A nanobody modelled against a Flavobacteriales DUF86 protein

The starting design was a 118-residue nanobody lying across a largely helical face of its target, a DUF86 domain-containing protein from a Flavobacteriales bacterium. All structures and shifts in binding described here were computed, not measured.

Target sequence: MSEVRSDRVLIEHILEAIDQVLHYTKGMDLRAFLDNRLVQDGVIRNFMVMGEATKRISSEVRSAYPNVEWKKIAGMRDKLVHDYLGIDKHAVWLTVERVLPDARKRLEEIKDQLD

Starting nanobody: QVQLQESGGGLVQAGGSLRLSCAASGSTFDIAFMGWYRQAPGKEREFVAAIVLGKTPDYADSVKGRFTISRDNAKNTVYLQMNSLKPEDTAVYYCAVIVIDGGSSWYWGQGTQVTVSS

Numbering is sequential along each chain, and residues are the nanobody's unless assigned to the target. In CDR3, I98 rested on target I87, H90, A91 and L94, while D101 formed a salt bridge with target K72. In CDR2, K55 and D58 paired with target E97 and R31. The starting design served as the first lead.

Design 1. G102L, G103W and S104V altered CDR3, where the glycines had grazed target K72 and V99 and the serine had hydrogen-bonded to target K79 and T95. The design was predicted to bind better and became the current lead. W103 nestled among target M50, E69, K72, I73, M76, T95, V99 and L100, while L102 met target N67 and E69, and V104 met target M76 and A91. The added nonpolar packing probably outweighed the loss of D101's salt bridge.

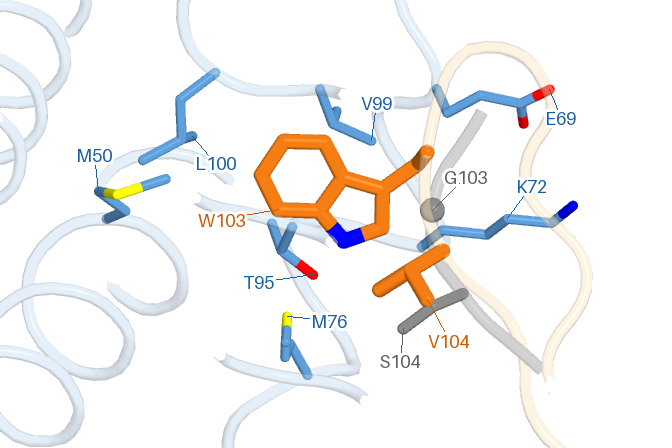
G103W and S104V near target K72, M76 and V99, with old side chains gray, new ones orange and target residues blue. In every panel, a dashed line is a polar contact in that particular model; the text counts only contacts that most of the models share.

Design 2. V97I, L102I and V104F changed CDR3 residues that had lain against target I87 (lightly), N67/E69 and M76/A91, respectively. Predicted binding was sharply reduced, and the current lead stood. No reliable pose emerged, so crowding by the phenylalanine ring was only a conjecture.

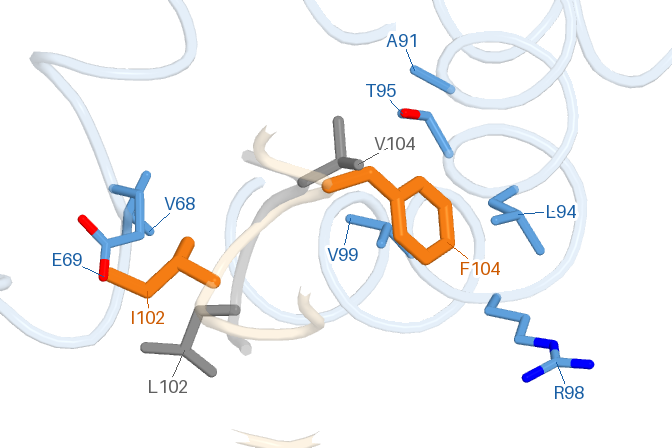
V104F and L102I, overlaid on the lead's pose, near target E69, A91 and L94.

Design 3. W103F and V104L altered the contacts around target M76, and W106K replaced a ring spanning target M76, K79, L80, D83, I87 and A91. This design was expected to be a much weaker binder and was dropped. It could not be placed with confidence; removing two large rings at once may have cost too much packing.

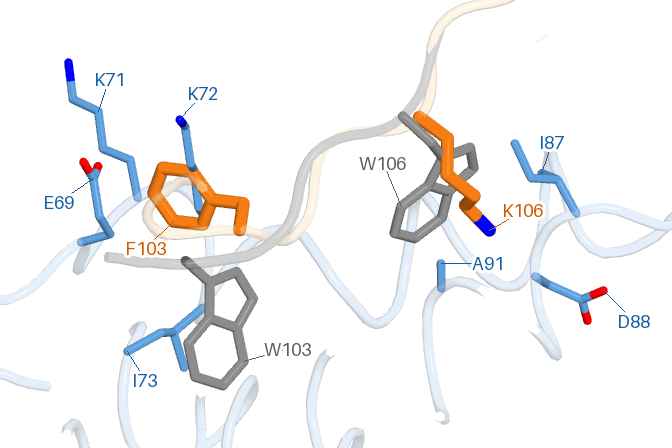
W103F and W106K, overlaid on the lead's pose, near target K72, I73 and D88.

Design 4. V97R, L102Q and W106F replaced a marginal contact with target I87, the leucine on target N67 and E69, and the broadly packed tryptophan. The design was predicted to bind worse and was set aside. The pose shifted, R97 found no stable partner, and F106 kept only target A91. New hydrogen bonds from Q102 to target N67, E69 and R106 apparently did not compensate.

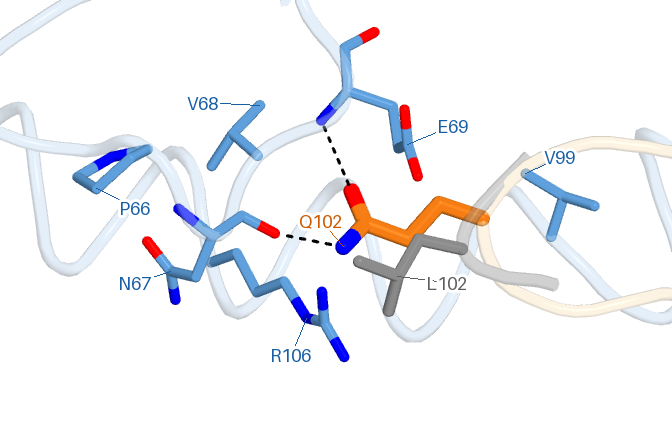
L102Q near target N67, E69 and R106.

Design 5. I98V shortened the side chain on target I87, H90, A91 and L94, D101Y removed an acid near target E69, and V104Y enlarged the residue on target M76 and A91. Together they were predicted to be very harmful, leaving the lead in place. Without a trustworthy pose, the cause remained open.

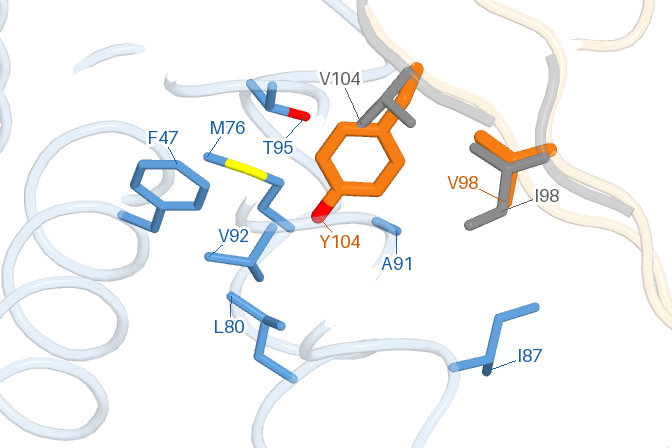
V104Y and I98V near target M76, I87 and A91.

Design 6. V52T and K55F changed CDR2 residues that had brushed target R98, while I98V and V104N changed two that had packed against target A91. The set was expected to reduce affinity greatly and was not kept. No convincing pose was found, though a shorter residue at 98 and a polar one at 104 could both have weakened nonpolar contact.

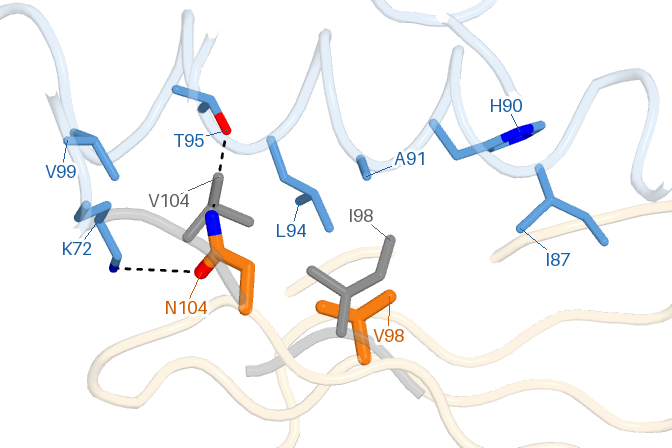
I98V and V104N near target H90, A91 and L94.

Design 7. L53N and I100V altered residues touching target R98, the first only faintly, and W106R replaced the tryptophan stretching from target M76 to A91. Predicted binding was improved, making this the current lead. N53 and V100 made little or no contact, but R106 formed a salt bridge with target D88, and D30 gained one with target R98. These charge pairs plausibly repaid the lost aromatic packing.

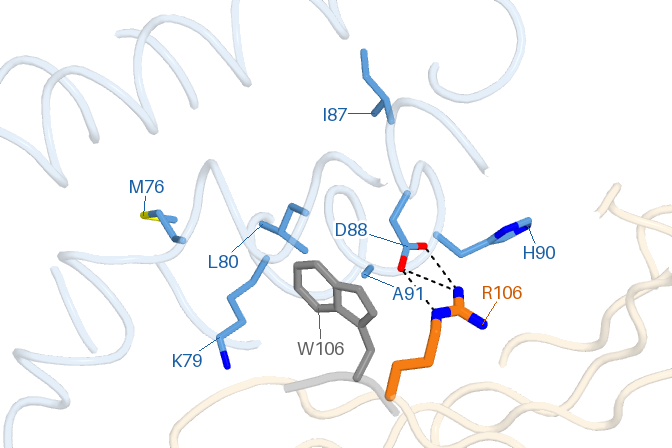
W106R near target K79, I87 and D88.

Design 8. D58W replaced an acid at the fringe of target L34 and H90, I98V trimmed the contact with target H90, A91 and L94, and R106V removed the partner of target D88. The design was predicted to bind far worse and was discarded. W58 reached target R31 and L34, and V106 reached target I87, but V98 retained only target L94. The thinner packing there and the missing salt bridge were likely costs.

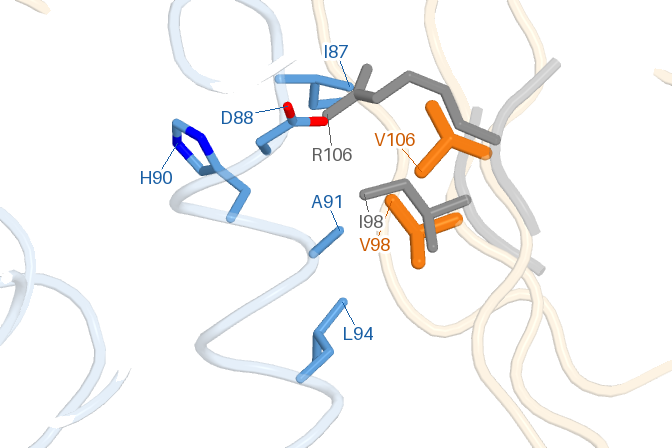
I98V and R106V near target I87, D88 and L94.

Design 9. V52Y, K55W and V104Y introduced three aromatics. V52 and K55 had touched target L30, K55 had also paired with target E97, and V104 had rested on target L94. A much weaker binder was expected, so the lead stayed. The model gave no dependable pose; the rings may have been too bulky.

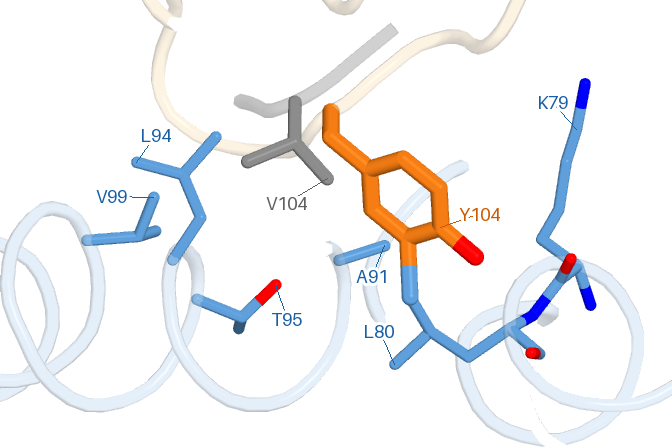
V104Y near target A91, L94 and T95.

Design 10. D30W, A32F, V52Y and L102I changed residues contacting target R98, L94, L30 and E69, respectively. Predicted binding fell steeply, and none was retained. F32 and Y52 both packed on target L94 and its neighbors, but W30 made no lasting contact and W103 lost target T95. The added bulk may have disturbed the fit.

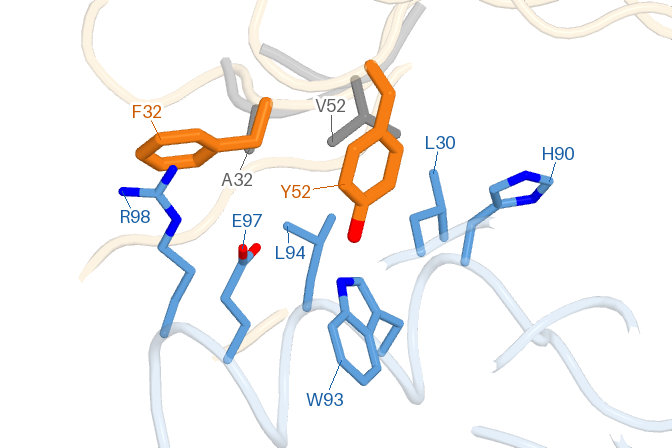
V52Y and A32F near target L30, L94 and R98.

Design 11. K55T removed the lysine on target L30 and E97, T56I and D101G changed residues without stable contacts, and S105E replaced a serine just reaching target K72. The changes were expected to enhance affinity and gave the new current lead. E105 bridged target K72 and K79, and N53 now hydrogen-bonded to target E97 and R98, while the other new residues made little or no contact. An acid suited the two lysines and probably contributed.

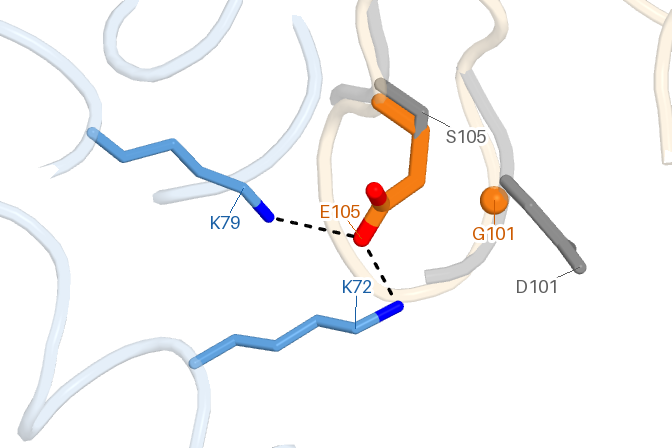
S105E and D101G with target K72 and K79.

Design 12. A32Y enlarged the residue on target L94, I56D changed one skimming target L30, and E105L removed the acid between target K72 and K79. The design was predicted to bind much worse and was rejected. Y32 added packing on target R98, but D30 and N53 lost their bonds to that arginine, and L105 only grazed target K72. Losing both polar networks was the likely reason.

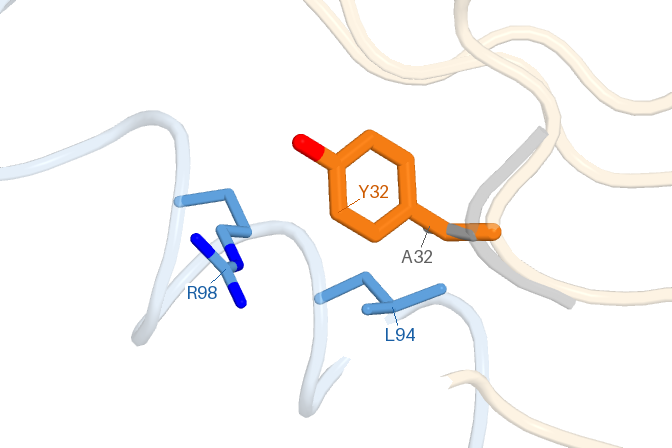
A32Y near target L94 and R98.

Design 13. D30A and V100A shortened two partners of target R98, and I98T changed the isoleucine on target H90, A91 and L94. The combination was predicted to be strongly harmful and was not adopted. A100 still touched target R98, but the salt bridge was gone and T98 held only target L94. As with valine, a smaller residue at 98 seemed unable to cover the patch.

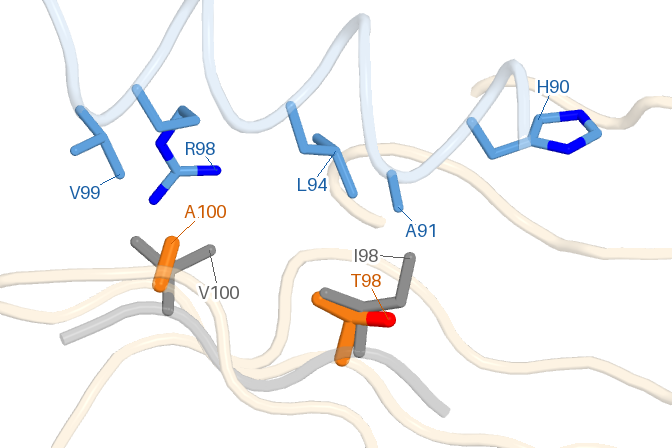
I98T and V100A near target H90, L94 and R98.

Design 14. F29S and G101R changed residues with no regular partner, D30N neutralized the acid paired with target R98, and V104I lengthened the residue on target L94. Predicted binding was essentially unchanged, and the current lead was kept. S29 and R101 stayed free, I104 added target A91, and I98 lost target H90. The salt bridge at 30 was lost too, suggesting it was dispensable or its loss was offset.

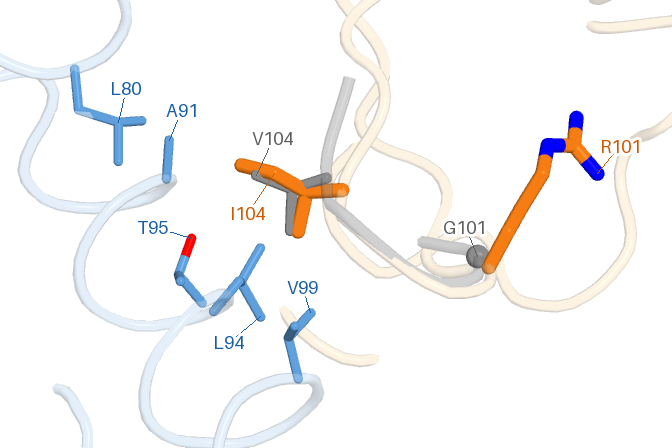
V104I and G101R with target A91, L94 and T95.

Design 15. D30N and R106Y removed the charges paired with target R98 and D88, and P57K changed a CDR2 residue with no sustained contact. This was expected to be a weaker binder and went no further. K57 made a backbone hydrogen bond to target R31, and Y106 hydrogen-bonded to target D88, but I98 lost target H90. A neutral hydrogen bond may have been a poor substitute for the charge pair at 106.

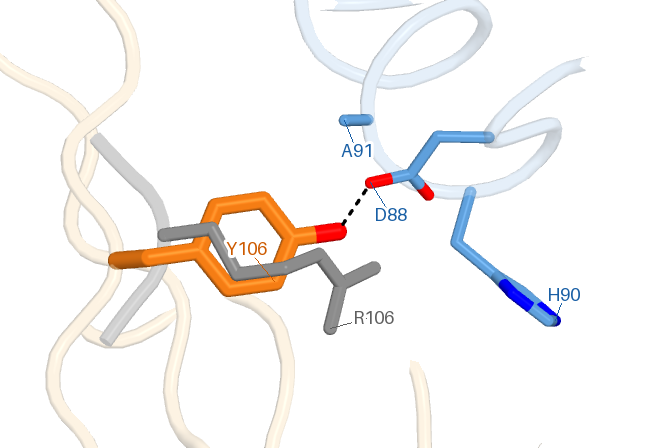
R106Y near target D88, H90 and A91.

Design 16. D30N was combined with L102N, at the contact with target N67 and E69, and R106K, opposite target D88. The changes were predicted to be harmless but gave no gain, so the lead held. N30 lost its contact, N102 still touched target E69, and K106 preserved the salt bridge. Positive charge at 106 seemed to matter more than which base supplied it.

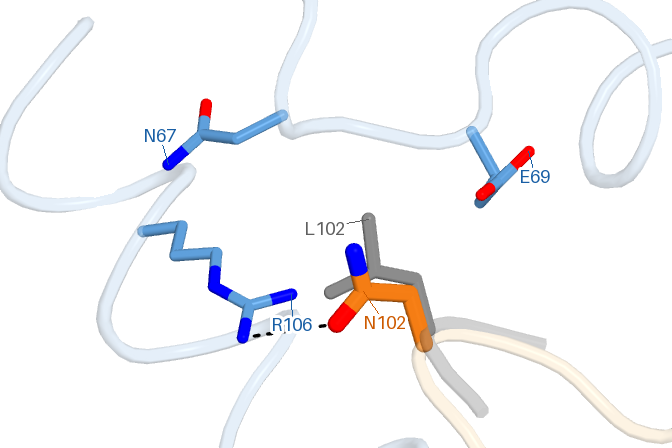
L102N near target N67, E69 and R106.

Design 17. D30N and V104P changed the partners of target R98 and L94, while T55S and V99T altered residues with no consistent contact. Predicted binding was reduced, and the design was passed over. S55 touched target L30 and P104 moved to target T95, while the hydrogen bonds from N53 and D58 vanished. Proline may have bent CDR3 unfavorably.

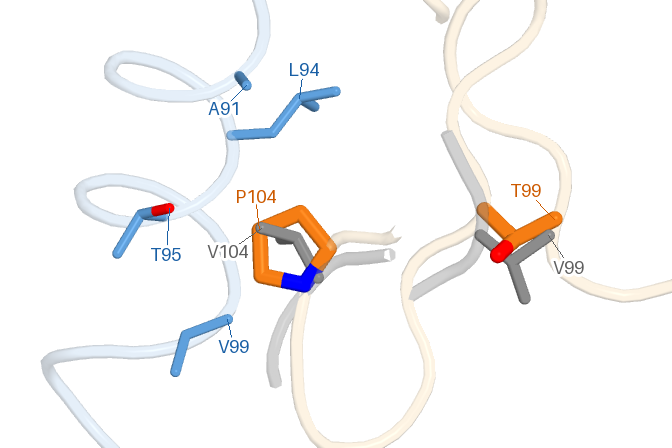
V104P and V99T near target L94, T95 and V99.

Design 18. W103F shrank the ring among target I73, M76 and V99, E105D shortened the acid on target K72 and K79, and R106T removed the partner of target D88. These were expected to reduce affinity and were not carried forward. F103 kept the tryptophan's contacts and D105 both salt bridges, whereas T106 disengaged. The lost charge pair was the most visible explanation, though the smaller ring could have contributed.

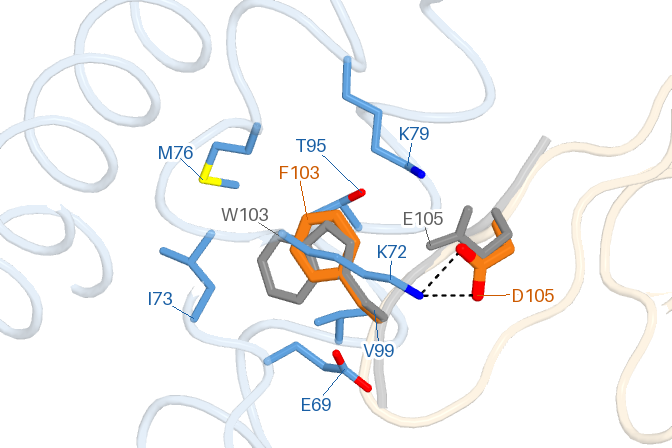
W103F and E105D near target K72, M76 and K79.

Design 19. I56T, V104P and R106K changed residues beside target L30 (loosely), L94 and D88, respectively. The design was predicted to bind far worse and did not displace the lead. K106 kept its salt bridge, but P104 shifted to target T95 and V99, and D30 and N53 lost bonds to target R98 and E97. Since lysine had been tolerated in design 16, proline was again suspect.

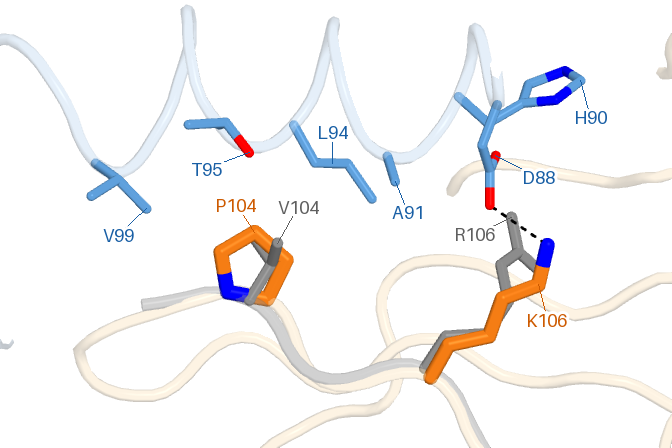
V104P and R106K near target D88, L94 and T95.

The best overall was design 11, which was predicted to bind far better than the start and had a confidently modelled interface. It carried L53N, K55T, T56I, I100V, D101G, G102L, G103W, S104V, S105E and W106R.

Final nanobody: QVQLQESGGGLVQAGGSLRLSCAASGSTFDIAFMGWYRQAPGKEREFVAAIVNGTIPDYADSVKGRFTISRDNAKNTVYLQMNSLKPEDTAVYYCAVIVVGLWVERYWGQGTQVTVSS

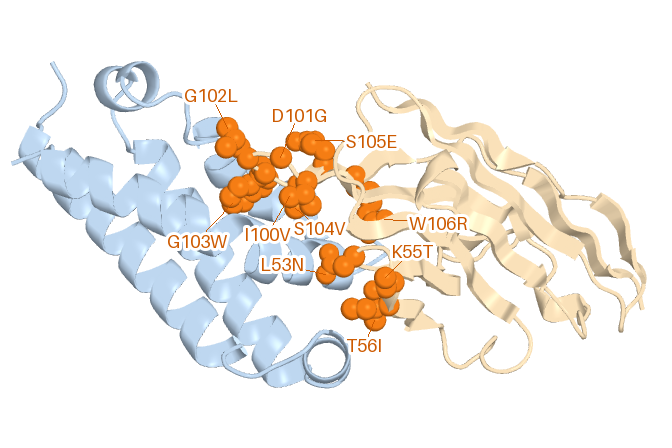
The final complex, with the target pale blue, the nanobody pale orange and side chains that differ from the start as orange spheres.

Because no change was tested alone, preferences at single positions remained inferences. The predictions favored a CDR3 with a nonpolar core: a large aromatic, preferably tryptophan, at 103 against target I73, M76 and V99; isoleucine at 98 on target H90, A91 and L94; and valine or isoleucine at 104. Beside that core they favored an acid at 105 for target K72 and K79, and arginine or lysine at 106 for target D88. N53 and D58 supplied polar contacts with target E97/R98 and R31/H90, while positions 30, 101 and 102 appeared more tolerant.

The predictions disfavored smaller residues at 98, aromatics or proline at 104, aromatics at 32 or 52, and loss of charge at 105 or 106 once those salt bridges had formed.